Client: How does a small helical protein grip a surface where greasy side chains lie among loops with exposed backbone and charged groups? My target is a DUF4262 domain-containing protein from Marinobacter sp.

Target sequence: MRVHARGCNCGLCNLDDETKEKSIQEIEEKQKKNIEDHGWYCHAIGGGDDQTPTGVNYHTHGCLESFGHPDLQIVAPMPPVLAHNLFGLAIEKIKSGEKFKAGDRLSDIIKNMDVALIEAQESGRTVLRMVLPDTRGELDREKMDKPFNTQWDGPPSLPGADLFRLCLN

Starting minibinder: NDEDDEEFKEEIAQLLFAALLALLIKTDDEESEEDKELEKMVKKLLRKIRSGDYKIDDLKKQAKKIQKKFEEKIDDNGGDFVQ

Consultant: It has to cover the nonpolar surface without stranding polar groups that give up water on binding. All the structures and binding effects I describe are computed, and none is measured.

Client: Take the starting design as the current lead. What does A13G do in the binder's first helix?

Consultant: Predicted affinity is far lower. A13 rests its methyl group against the target's F148, and with glycine the complex cannot be modelled reliably. Glycine both removes that group and loosens helices, and either could contribute.

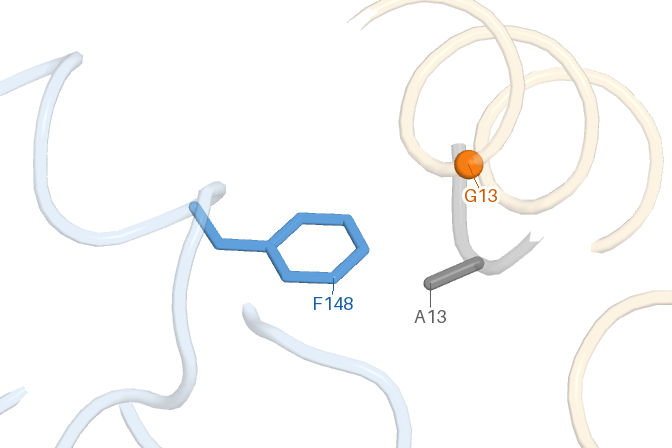
A13G is shown beside the target's F148, with the old side chain gray, the new one orange and target residues blue. Dashes in these pictures mark polar contacts in a single prediction; only those that persist from model to model count as bonds in the text.

Client: What about L21Y/K26L?

Consultant: This mutant has far lower predicted affinity and no dependable binding arrangement. L21, in the first helix, sits among the target's M78, L86 and I110. K26, in the following loop, forms a salt bridge with the target's D108 and a backbone hydrogen bond with I109. Tyrosine may crowd the nonpolar patch and leucine cannot pair with an acid, but their effects are inseparable here.

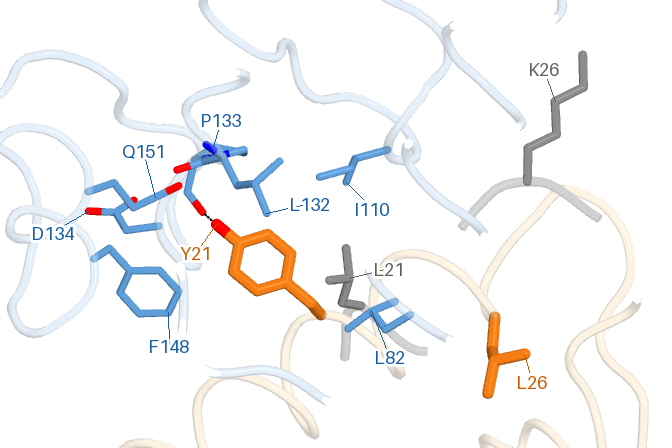
L21Y/K26L is shown with target residues including L82, I110 and L132.

Client: And F81I, in the binder's tail?

Consultant: Again, predicted affinity is far lower. F81 lies against the target's P80 and V81, with its backbone hydrogen-bonded to H84. Isoleucine touches P80 and H84 but loses V81 and that bond. The binder shifts, and its first helix loses contacts with the target's F148 and L132, suggesting that the ring helps position the whole protein.

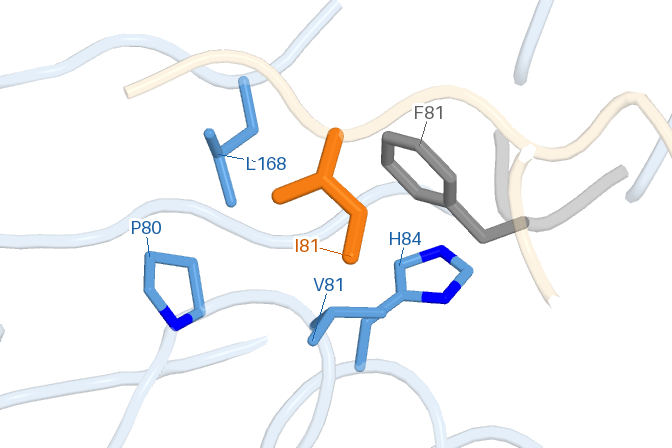
F81I is shown near the target's P80, V81 and H84, with the old binder laid onto the new pose.

Client: How does R50H/Q83N fare?

Consultant: It comes out with lower predicted affinity. In the second helix, R50 hydrogen-bonds to the backbone of the target's T135 but sits near the like-charged R136. Histidine also bonds to T135 and touches R136. In the tail, asparagine keeps glutamine's contacts with the target's H38 and W40 and adds hydrogen bonding to H84. Although the binder's L21 loses the target's M78, the contacts do not clearly explain the decline.

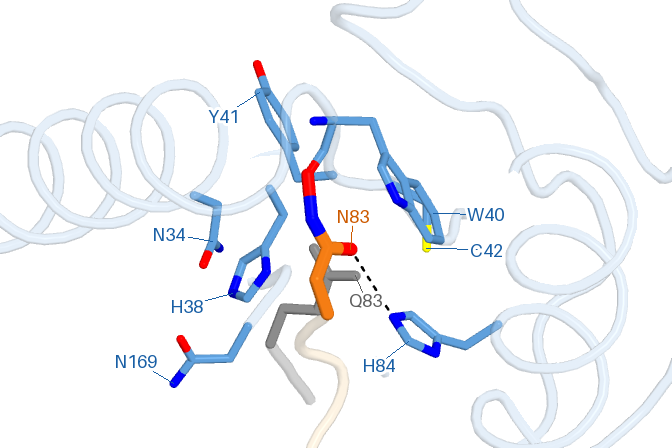
Q83N is shown among target residues including H38, W40 and H84.

Client: What happens with F17L/L46M?

Consultant: Predicted affinity ends up far lower, and the binder's placement becomes uncertain. F17, in the first helix, spans the target's L132, D134, T135 and F148, while L46 in the second meets T135. Both replacements stay hydrophobic, so that property alone seems insufficient. I cannot say which matters more.

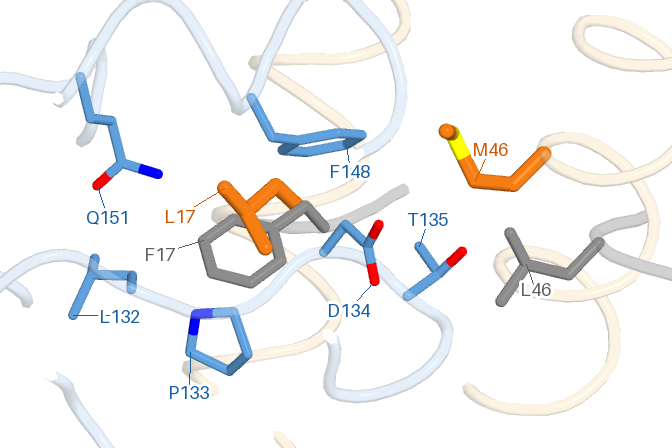
F17L/L46M is shown with target residues including L132, D134, T135 and F148.

Client: Suppose the loop after the first helix takes I25Y/K26I.

Consultant: That gives far lower predicted affinity, with no trustworthy model of the complex. I25 nestles against the target's L82, N85 and L86, where tyrosine may be too bulky. Isoleucine at 26 also removes the charge that pairs with the target's D108. Both mutants lacking K26 fare badly, though each carries a new tyrosine too.

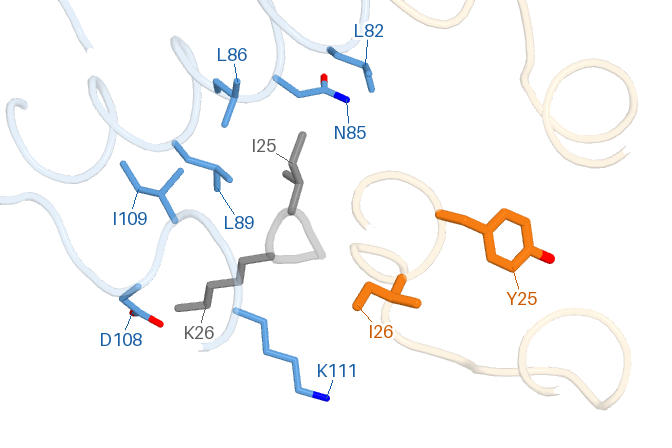
I25Y/K26I is laid onto the earlier design's pose near the target's L82, N85, L86, D108 and I109.

Client: What about F17Q alone?

Consultant: Predicted affinity is higher, making this the current lead. Glutamine gives up much of the ring's contact with the target, but keeps F148 and hydrogen-bonds to the backbone of P133. Its amide probably satisfies a polar group that neither phenylalanine nor leucine can. Nearby, the binder's L21 trades the target's M78 for L132 and I25 gains L89, while binder residues A22 and F70 lose the target's L82.

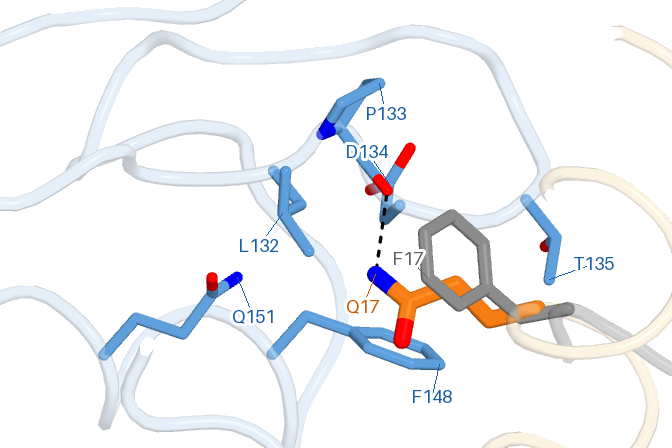
F17Q is shown beside the target's L132, P133, D134, T135 and F148.

Client: With Q17 in place, what does L46N do?

Consultant: The result is lower predicted affinity, so L46 stays. Leucine leans on the target's T135, whereas asparagine hydrogen-bonds to it, and the binder's F81 loses touch with the target's H84. The new bond may not repay the cost of stripping water from an amide and losing nonpolar contact.

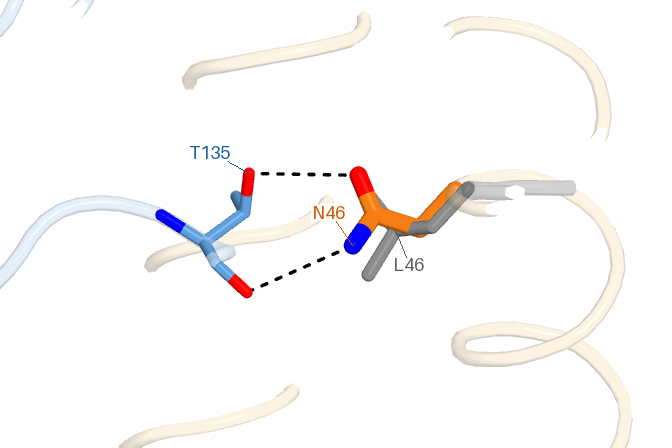
L46N is shown next to the target's T135.

Client: And A18N/L21I, both in the first helix?

Consultant: Together they give higher predicted affinity and become the current lead. A18 only grazes the target's L82, but asparagine reaches M78 and L82 and hydrogen-bonds to the backbone of P77. Isoleucine keeps leucine's contacts with the target's I110 and L132 and adds L86 and M113. The binder's Q17 also gains a bond to the target's D134 backbone, and R50 is no longer near the charge of R136. A better overall fit seems plausible, but neither mutation can take sole credit.

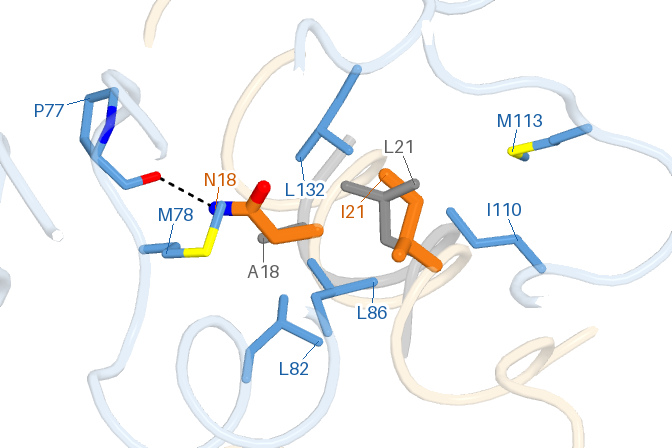
A18N/L21I is shown with target residues including P77, M78, L86, I110 and M113.

Client: Does A22E, further along that helix, change anything?

Consultant: Predicted affinity is about the same, so the current lead stands. Alanine and glutamate both touch the target's L82. The acid gains no partner and presumably stays in water.

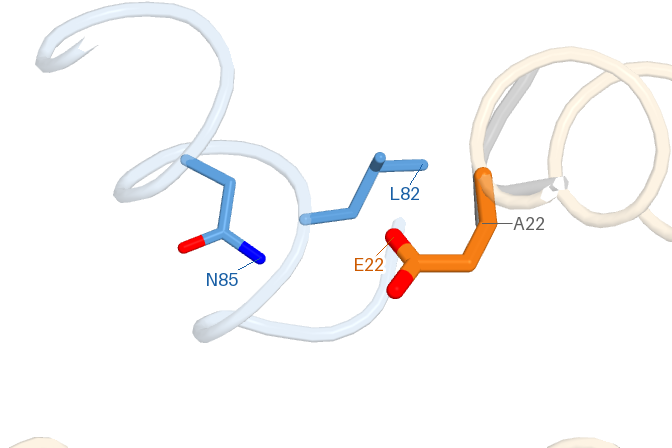
A22E is shown near the target's L82 and N85.

Client: How about L24I/V82L?

Consultant: There is little change in predicted affinity, and neither is kept. At the end of the first helix, isoleucine preserves leucine's backbone hydrogen bond to the target's K111. It gains I110 and M113, but the binder's L20 and I21 lose M113, so contact may simply be redistributed. Binder position 82, in the tail, only brushes the target with either residue.

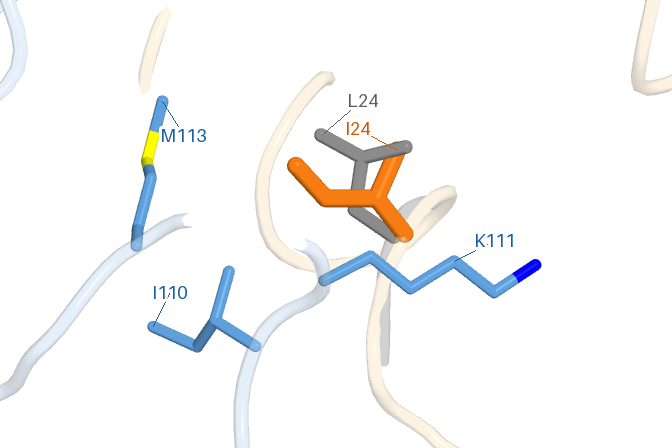
L24I is shown beside the target's I110, K111 and M113.

Client: What comes of E10N/N18F in the first helix?

Consultant: Predicted affinity stays roughly level, leaving the current lead in place. Asparagine at 10 largely lets go of the target's K146 and P147, which glutamate touches. Phenylalanine at 18 loses the bond to the target's P77 but spreads across A76, P77, M78, L132 and F148. The binder shifts, with A13 losing the target's F148 and I21 losing L86. Gains and losses may cancel.

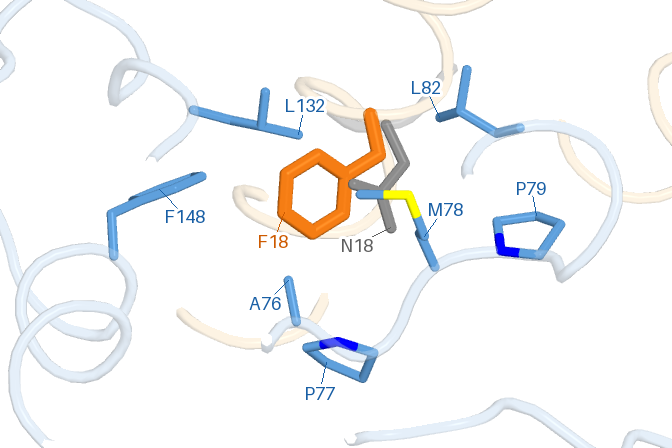
N18F is shown among target residues including A76, P77, M78, L132 and F148.

Client: And A13L/R50H?

Consultant: With this pair, predicted affinity is higher, and it becomes the current lead. Leucine keeps alanine's contact with the target's F148 and extends to T135. Histidine, like arginine, hydrogen-bonds to the target's T135 and touches R136. Extra nonpolar coverage at 13 would fit the glycine result, but neither mutation appears alone, and R50H also occurs in the earlier mutant with lower predicted affinity.

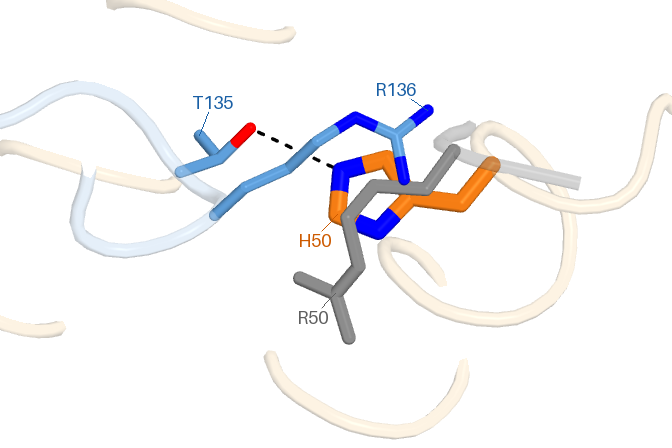
R50H is shown next to the target's T135 and R136.

Client: What does Q14I/N77L do?

Consultant: It leaves predicted affinity about the same and is not adopted. In the first helix, isoleucine keeps glutamine's contacts with the target's P77 and F148 and adds P147, while the binder's E10 loses the target's K146. The binder's N77, in the third helix, has no steady partner, and leucine there merely skims the target's V81, L82 and N85, probably burying little.

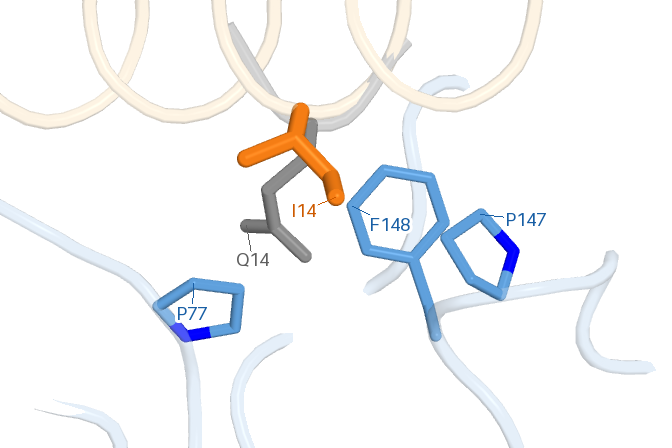
Q14I is shown near the target's P77, P147 and F148.

Client: What about I74L/N77L, both in the third helix?

Consultant: Predicted affinity hardly moves, so the current lead remains. Leucine at 74 covers the target's P79 and V81 as isoleucine does, suggesting that either shape serves. Leucine at 77 again makes only glancing contact.

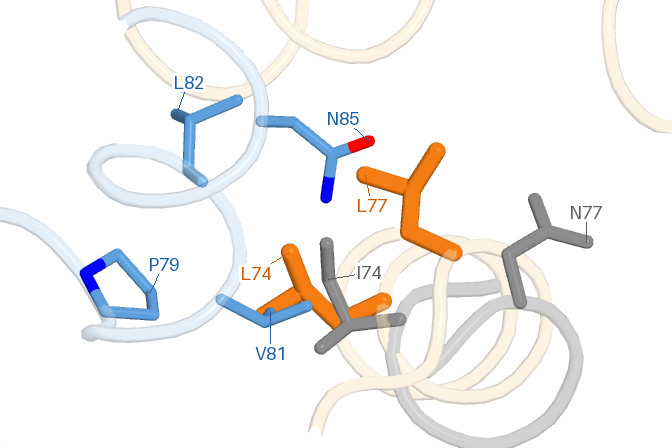
I74L/N77L is shown with the target's P79, V81, L82 and N85.

Client: And L24N/I74L?

Consultant: This mutant roughly matches the current lead in predicted affinity and does not replace it. Position 74 still meets the target's P79 and V81. Asparagine at 24 keeps the backbone bond to the target's K111, which may explain why a polar side chain can stand in for leucine.

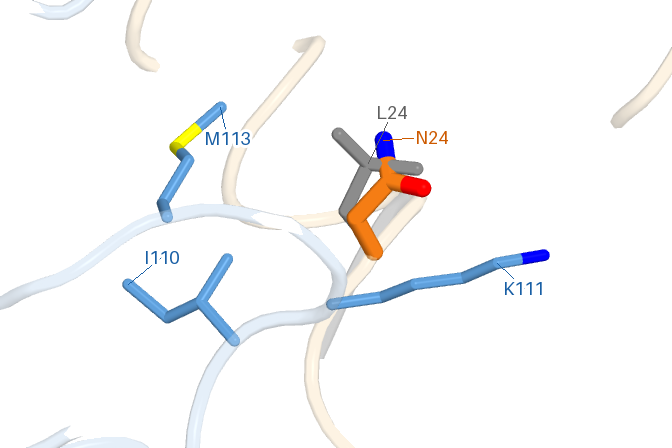
L24N is shown beside the target's I110, K111 and M113.

Client: How does I21V/L24M compare?

Consultant: Predicted affinity is again about the same, and neither is kept. The smaller valine retains the target's L86, I110 and M113, exchanging L132 for L82. Methionine preserves the backbone bond to K111. The binder's K26 regains its salt bridge with the target's D108, while Q14 and L20 lose contacts, perhaps offsetting it.

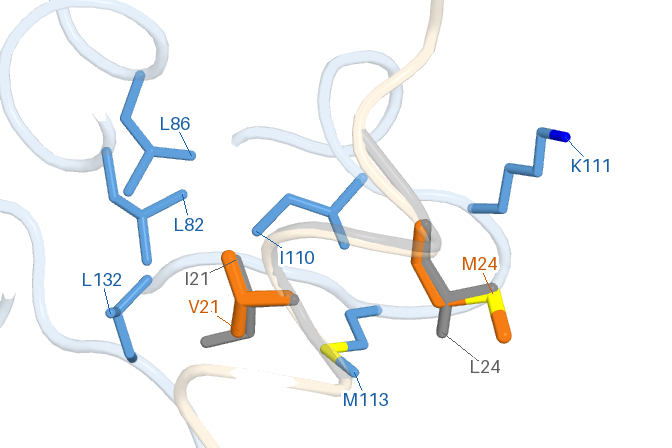
I21V/L24M is shown with the target's L82, L86, I110, K111, M113 and L132.

Client: Which design comes out best overall?

Consultant: The one carrying A13L/F17Q/A18N/L21I/R50H. Its predicted affinity is far higher than the starting design's, and its interface is modelled with confidence.

Final sequence: NDEDDEEFKEEILQLLQNALIALLIKTDDEESEEDKELEKMVKKLLRKIHSGDYKIDDLKKQAKKIQKKFEEKIDDNGGDFVQ

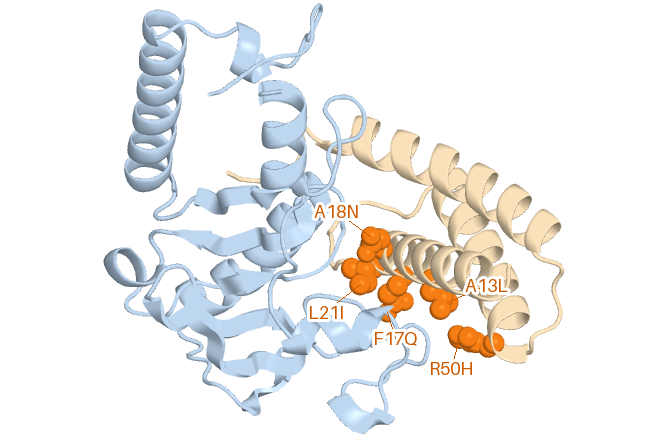
The final complex shows the target pale blue, the binder pale orange and side chains that differ from the start as orange spheres.

Client: So what does this target want from a binder?

Consultant: The predictions favor a first helix that mixes nonpolar coverage with hydrogen bonds to the target's backbone. They favor leucine at binder position 13 against the target's F148, glutamine at 17 for the P133 and D134 backbone, and a compact aliphatic residue at 21 against L86, I110 and M113. Asparagine at 18 reaches the target's P77 backbone, though a mutant with phenylalanine there does about as well.

Next along the chain, binder positions 24 and 26 bond backbone to backbone with the target's K111 and I109. Position 24 accepts varied side chains, while I25 and K26 are safest retained. The binder's L46 and H50 meet the target's T135, F70 and an aliphatic residue at 74 cover P79, and F81 rests on H84.

The predictions argue against glycine at 13, asparagine at 46 and isoleucine at 81. They also urge caution with tyrosine at 21 or 25, replacing K26, and the pairs F17L/L46M and R50H/Q83N, although that evidence comes only from combined mutations.